Designing a minibinder against a Bradyrhizobium TetR/AcrR family protein

The target is a TetR/AcrR family transcriptional regulator C-terminal domain-containing protein from Bradyrhizobium.

Target sequence: MFRKYRFRDRLEALIRRHLEVFVSDTDLCRLFIAEVRGASDYEGSAIREMNRRYTSVLIRIVKDAVKTGEVRPDVNPKLLRDVLFGAIEHLAWRYVNGRGQLRVAQTARELAAMLAIGICVDG

Starting binder: MSLFYSEDNREEVREELREIYEAFRALLRELFRAGQEELAERFVEFFGELISILPGDEEAEEFEREMREVIERLRRE

A model of the two together, with the target as the first chain:
Amino acid sequence: MFRKYRFRDRLEALIRRHLEVFVSDTDLCRLFIAEVRGASDYEGSAIREMNRRYTSVLIRIVKDAVKTGEVRPDVNPKLLRDVLFGAIEHLAWRYVNGRGQLRVAQTARELAAMLAIGICVDG
Amino acid sequence: MSLFYSEDNREEVREELREIYEAFRALLRELFRAGQEELAERFVEFFGELISILPGDEEAEEFEREMREVIERLRRE
Repeated sequence: MFRKYRFRDRLEALIRRHLEVFVSDTDLCRLFIAEVRGASDYEGSAIREMNRRYTSVLIRIVKDAVKTGEVRPDVNPKLLRDVLFGAIEHLAWRYVNGRGQLRVAQTARELAAMLAIGICVDG
Repeated sequence: MSLFYSEDNREEVREELREIYEAFRALLRELFRAGQEELAERFVEFFGELISILPGDEEAEEFEREMREVIERLRRE
């Protein structure tokens, strides 16, 4: 089934919308990211487990995009998930802690472009 | 509308959503046990926005509906 937009454009929208959600409630975002980054694994955090399962949806999406020919078959889906959400979380973390500006639309565009060069077939 | 969702992977996404829902129910129970009902409501809205991105709006609406039902049950307990 054809998508209306290129994979790169959908990736950009994914990044932009996640950043928008995170900056929409800075106190809650700070709590969420702090729990995701928890220093100890002996206390199973419901937030960390929920985030792990949520971000794993991207792994499925990437595997599907390999099958459709949108993404190169040598891309590691789990690594892409970690890179993508790691970048999103880090950028949001800096902003919600008052450590600089976050140009959401521009950042999403630049990050998606950078990733697409590395992962998309004829991006 | 889903950015990446297709009819071919709908069953697998649904299974992953079920696991997300179970983890979120556990979060809500923890927050209620700690007396944090307002925080629980804020988390439902926050995570519903995330689900609207992956996998999509229909799934987010279902998530919010189901989690609000959980909250109502926890209030009665």

Every structure and outcome described here is a computed prediction, with no measurement behind it.

1. Problem: How does F47Y/I53E, in the binder's second helix, compare with the starting design? Solution: It ranks far lower, so the starting design remains the incumbent, the design to beat. Binder F47 lies against target F32, M50 and Y54, and tyrosine keeps the first two but loses Y54. Binder I53 spans target L14, R17 and H18, whereas glutamate reaches only R17, with no salt bridge. Both substitutions bring polar groups into largely nonpolar contacts, a plausible cost, though their shares cannot be separated.

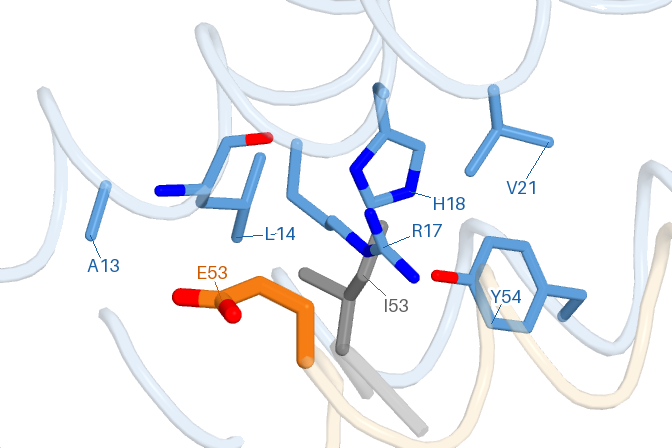
The I53E site near target L14, R17 and H18, with the old side chain in gray, the new one in orange and target residues in blue. In every panel, a dashed line is a polar contact in that particular model; the description keeps to bonds found in a majority of the models.

2. Problem: What does I53F do on its own? Solution: This variant ranks lower than the incumbent. The phenylalanine touches target A13 and R17, giving up isoleucine's contacts with L14 and H18. Binder E49 gains a salt bridge to target R17, while binder S52 loses its backbone hydrogen bond to that arginine. Being hydrophobic is apparently not enough here: the compact, branched isoleucine seems to fit where a flat ring does not.

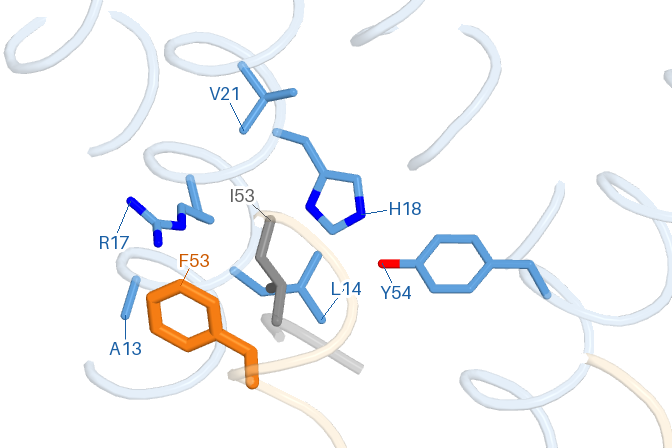
I53F shown with target A13, L14, R17 and H18.

3. Problem: What comes of E7W/F46G, which changes the binder's opening loop and second helix? Solution: The pair ranks far lower. Binder position 7 has no lasting contact with the target as either residue. Binder F46, however, nestles among target V21, F22, L28 and F32, and glycine leaves only a faint touch on L28. Emptying this hydrophobic patch is the likely cause, and glycine also tends to destabilize helices, although an effect of the tryptophan cannot be excluded.

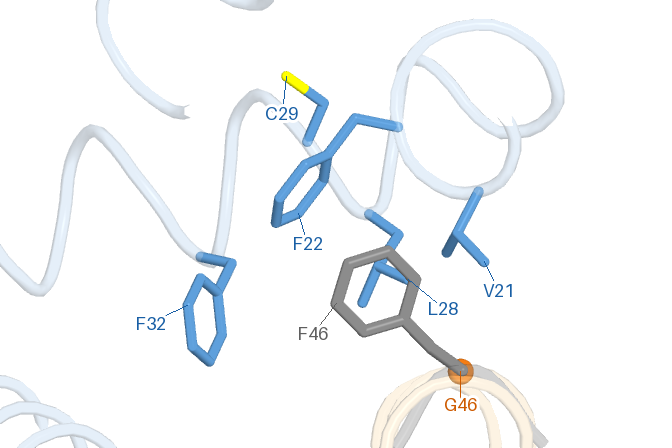
F46G beside target V21, F22, L28 and F32.

4. Problem: How does the binder's first helix respond to E19Y/I20K? Solution: The result ranks far below the incumbent. Binder E19 forms a salt bridge with target R53, and tyrosine keeps the contact without the charge pairing. Lysine at binder position 20 still meets target R53 and Y54, as isoleucine does, but brings a positive charge close to the arginine. Together the substitutions may turn local attraction into repulsion.

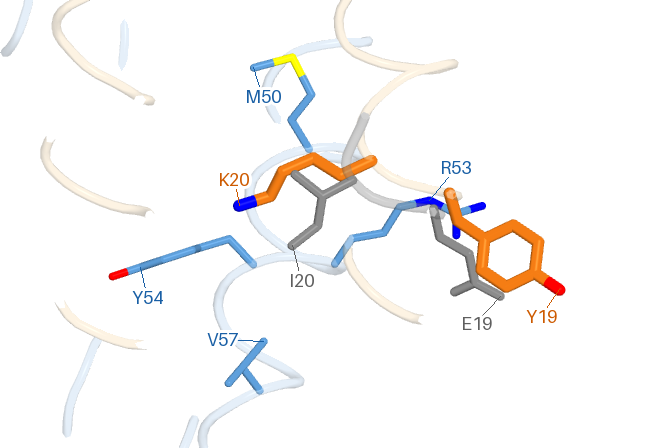
E19Y and I20K with target M50, R53, Y54 and V57.

5. Problem: Where does L27R/F46I, one substitution in each of the first two helices, leave the design? Solution: It ranks far lower, and the binder cannot be placed reliably on the target, so its new contacts are unknown. In the incumbent, binder L27 rests on target A46, I47 and M50, a nonpolar surface that offers arginine no charge partner. Isoleucine at binder position 46 is smaller than the ring that covers target V21, F22, L28 and F32. Either change could be responsible.

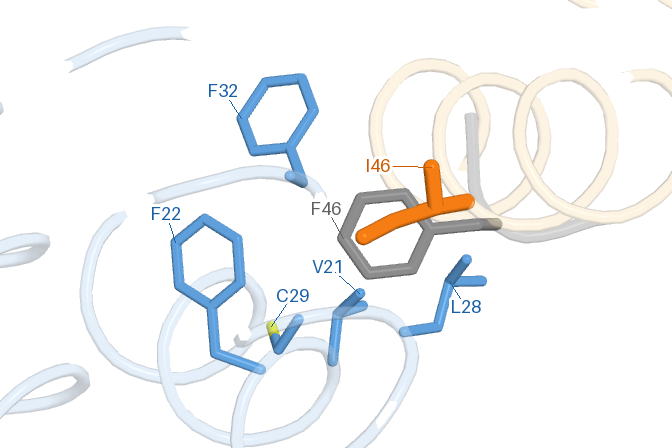
The F46I site and target V21, F22, L28 and F32.

6. Problem: What is the effect of F43W/L50N, both in the binder's second helix? Solution: This variant also ranks far lower and yields no trustworthy model of the complex. Binder F43 normally sits among target L28, L31, F32 and I47, where tryptophan may be too bulky. Binder L50 covers target V21, F22 and Y54, where asparagine would put a polar amide against mostly nonpolar side chains. Both explanations are inferences from the incumbent's structure.

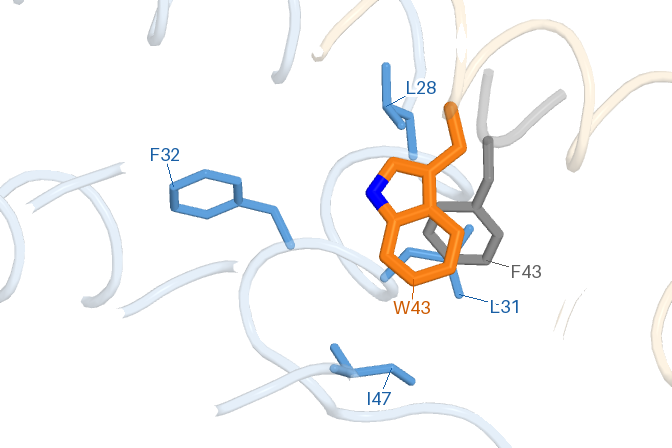
F43W among target L28, L31, F32 and I47.

7. Problem: How does the binder fare with F24L/E49T? Solution: It ranks lower. Each position keeps its partner, binder 24 touching target M50 and binder 49 touching target V21. Nearby, binder L50 loses target F22 and binder L54 loses target H18, while binder Y5 gains target V57 and I61. These mixed shifts do not clearly explain the drop. Threonine's modest tendency to form helices could contribute, but neither substitution is tested alone.

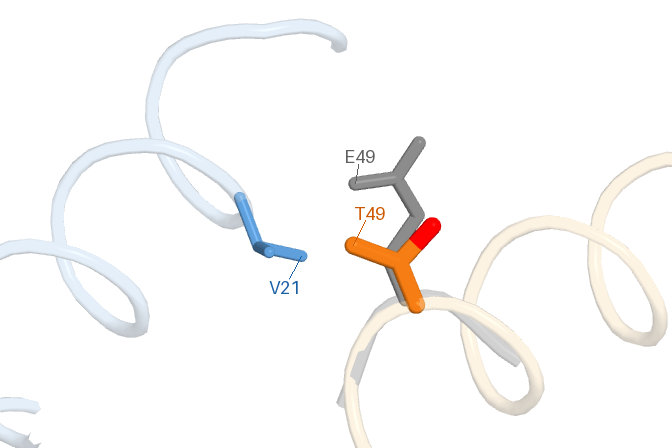
E49T next to target V21.

8. Problem: What happens with R42K in the binder's second helix? Solution: The ranking is about the same, and the incumbent stays. Binder R42 makes a salt bridge with target D25 and leans against L28. Lysine retains the L28 contact but loses the bridge. That ion pair therefore looks dispensable, at least when a long, positively charged side chain remains in place.

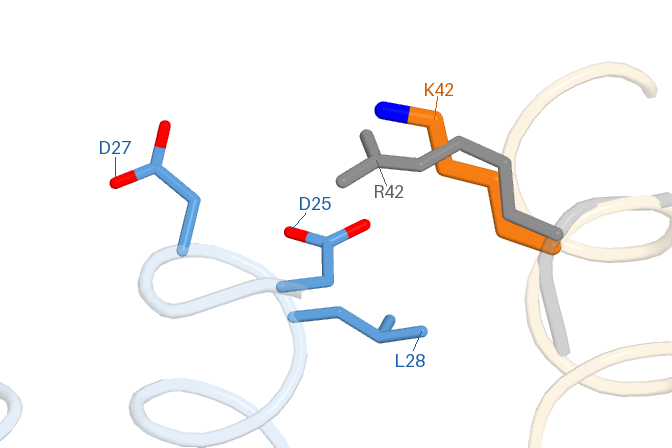
R42K alongside target D25, D27 and L28.

9. Problem: What does the binder make of L27D/F47L? Solution: The variant ranks far below the incumbent. Aspartate at binder position 27 only grazes target A46 and I47, and loses leucine's contact with M50. Leucine at binder position 47 keeps target F32 and M50 but falls short of Y54. A charge beside a nonpolar surface and the removal of an aromatic ring are both plausible penalties.

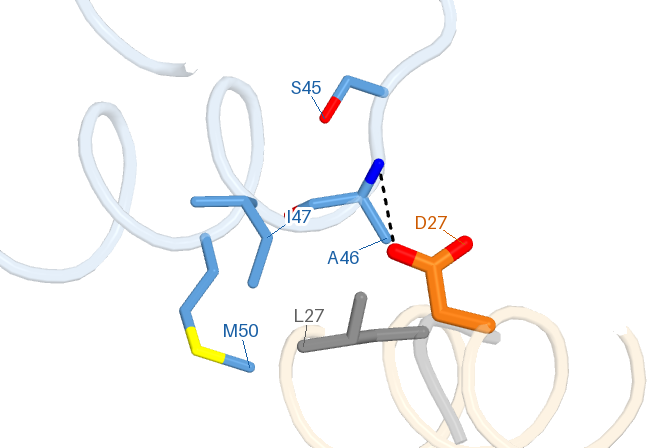
L27D facing target A46, I47 and M50.

10. Problem: And what about L27A alone? Solution: It ranks roughly level with the incumbent and is not kept. Alanine still touches target A46 and I47. It loses target M50, but binder F43 picks up that residue, and binder E30 gains target A46. Position 27 evidently does not need leucine's bulk. If it contributes to the drops in variants 5 and 9, charge is a likelier reason than the loss of leucine itself.

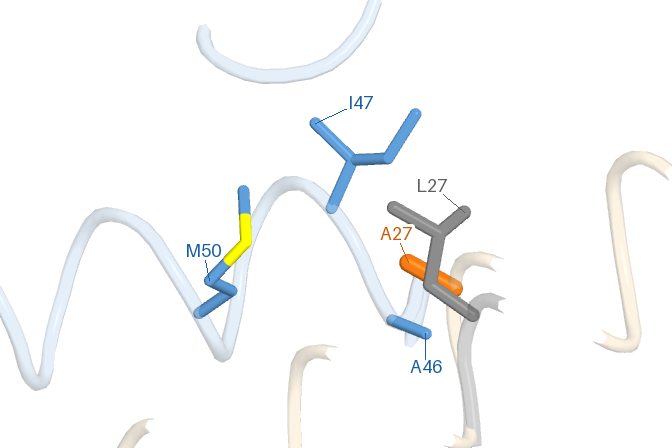
L27A with target A46, I47 and M50.

11. Problem: How does F47A/L50I, on neighboring turns of the binder's second helix, turn out? Solution: It ranks far lower, and the binder shifts on the target. Alanine at binder position 47 loses target F32 and M50, keeping only a slight touch on Y54. Isoleucine at binder position 50 leaves target V21 and F22 for R17 and H18, while still meeting Y54. The original pair probably helps seat the helix. All three variants that replace F47 rank far lower, though each carries a second substitution.

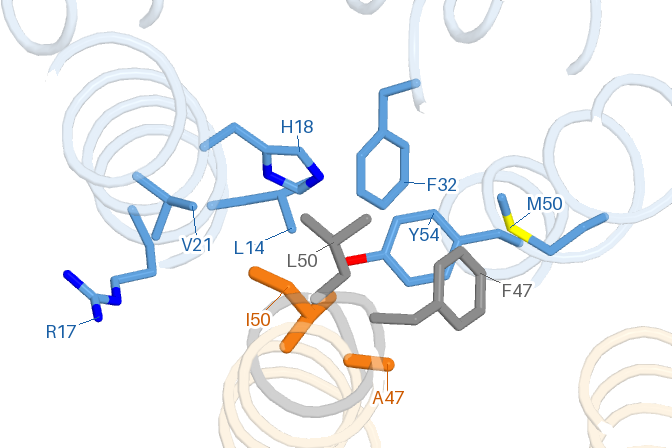
F47A and L50I with target R17, H18, V21, F32, M50 and Y54.

12. Problem: What follows from L3Y/S6Q in the binder's opening loop? Solution: The ranking hardly moves, so the incumbent stands. Binder L3 touches target A13 and L14 and makes a backbone hydrogen bond with R10. Tyrosine lies against R10 and A13, without that bond or the L14 contact. Binder S6 only brushes target D64, and glutamine finds no steady partner. This end of the binder seems to accept some variation.

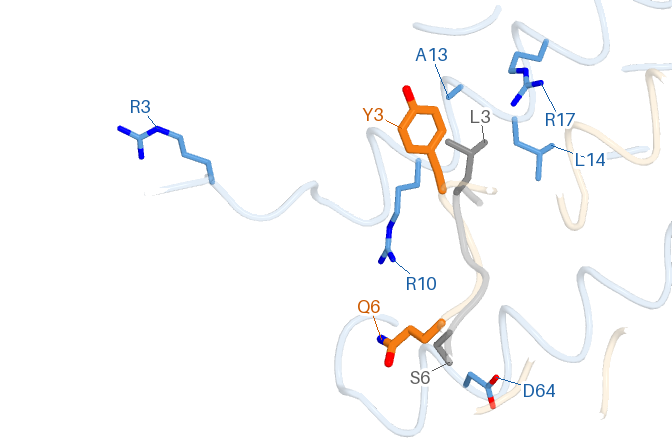
L3Y and S6Q near target R10, A13, L14 and D64.

13. Problem: What does L54K do toward the end of the binder's second helix? Solution: It ranks far lower, with no dependable placement of the binder. In the incumbent, binder L54 tucks against target L14, H18 and Y54. Lysine would probably have to bury its charge there with no acidic partner. Because this is a single substitution, it gives direct evidence that the position matters to the predicted interface.

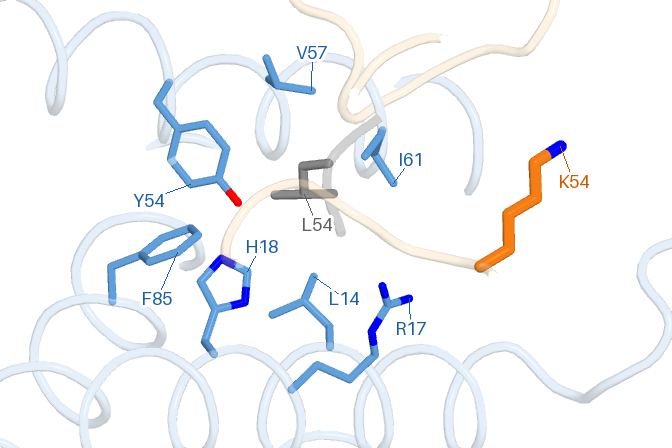
L54K laid onto the incumbent's pose, with target L14, H18, Y54 and V57.

14. Problem: How does I20L in the binder's first helix compare? Solution: It ranks higher and becomes the new incumbent. Leucine keeps isoleucine's contact with target Y54 but loses R53. Along the same helix, binder V13 gains target V57, binder E16 forms a salt bridge with target R53, and binder A23 reaches target E49, while the second helix gives up some contact with target R17 and H18. Leucine branches farther from the backbone and suits helices better, which may let this one settle more favorably.

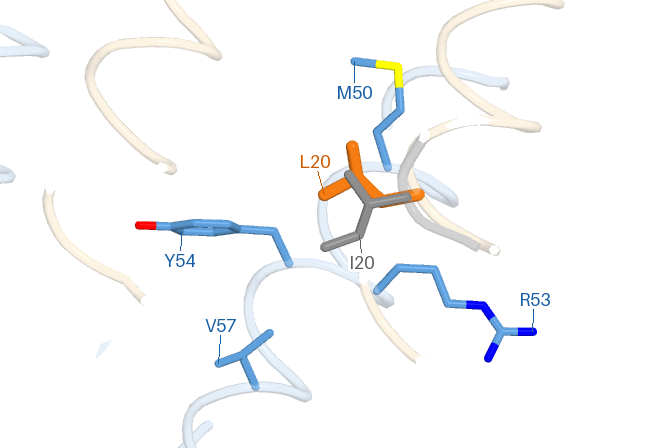
I20L beside target M50, R53, Y54 and V57.

15. Problem: With I20L in place, what does E12S change? Solution: The variant ranks about the same and is not carried forward. Binder E12 touches target R60, though in this incumbent it lacks the salt bridge seen in the starting design. Serine also touches R60. The negative charge at this position appears to add little.

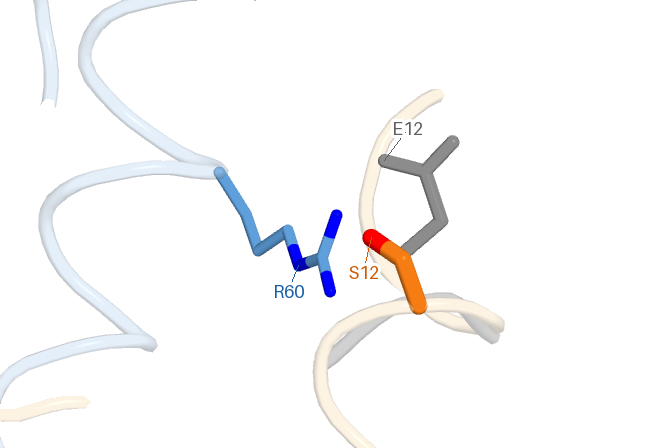
E12S next to target R60.

16. Problem: What does F24M/P55F do on the I20L background? Solution: It ranks higher and takes over as incumbent. Methionine at binder position 24 keeps phenylalanine's contact with target M50. Binder P55 has no steady partner, whereas F55 reaches target V57. Binder E16 also gains V57 but loses its bridge to target R53, and binder E12 comes near the like-charged target D64. The added hydrophobic contact is an appealing explanation, but methionine's flexibility or the removal of proline from a helix could also help, and the two substitutions share the credit.

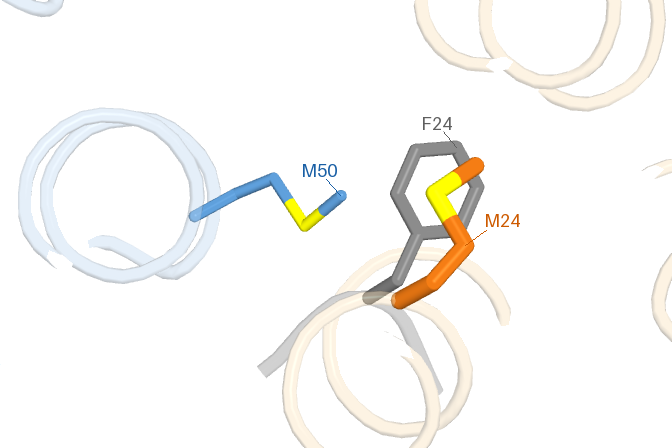
F24M against target M50.

17. Problem: How does L3D/M24L fare against this incumbent? Solution: It ranks far lower and is dropped. Binder L3 contacts target R10 and A13, with a backbone hydrogen bond to R10, whereas aspartate only skims target F2 and R10. Leucine at binder position 24 loses methionine's hold on target M50. A new salt bridge from binder E12 to target R60 does not make up the difference. Both variants carrying L24 fall in rank, but neither isolates it.

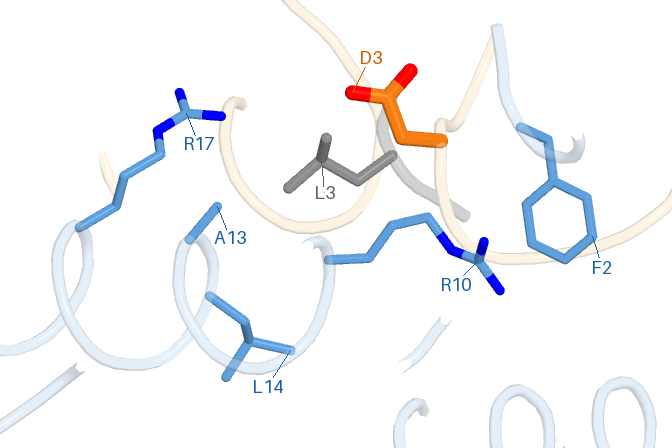
L3D near target F2, R10, A13 and L14.

The best design overall is variant 16, which carries I20L/F24M/P55F. It ranks far higher than the starting design, and its interface is predicted with confidence.

Final binder: MSLFYSEDNREEVREELRELYEAMRALLRELFRAGQEELAERFVEFFGELISILFGDEEAEEFEREMREVIERLRRE

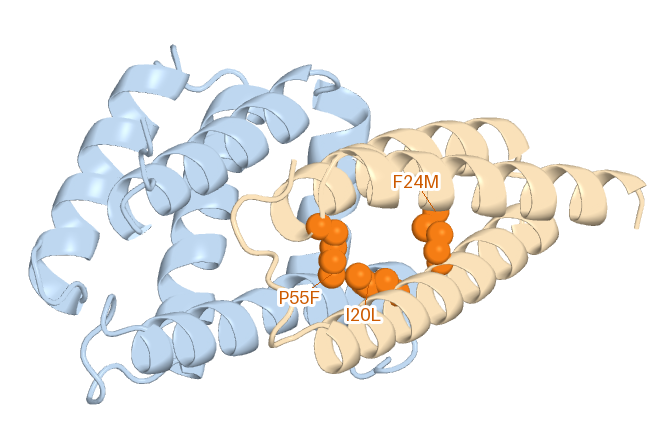
The final complex, with the target in pale blue, the binder in pale orange and the side chains that differ from the start as orange spheres.

What the predictions favor against this target is a well-fitted hydrophobic face, mostly on the binder's second helix. Phenylalanines at binder positions 43, 46 and 47 cover the surface formed by target V21, F22, L28, L31, F32, I47 and M50. Binder L50, I53 and L54 extend it toward target L14, H18 and Y54. Single substitutions support isoleucine at 53 and leucine at 54, while the case for the other four rests on paired changes.

On the binder's first helix, the predictions prefer leucine to isoleucine at position 20, against target Y54, and accept either leucine or alanine at 27. Methionine at 24 and phenylalanine at 55 are favored as a pair, meeting target M50 and V57. Binder position 3 accommodates leucine or tyrosine, and the interface tolerates lysine at 42 and serine at 12.

The changes to avoid are those that put charged or polar groups into the hydrophobic face, shrink its aromatic side chains, or place a ring at binder position 53. In these models, an extra salt bridge does not compensate for poorer nonpolar fit.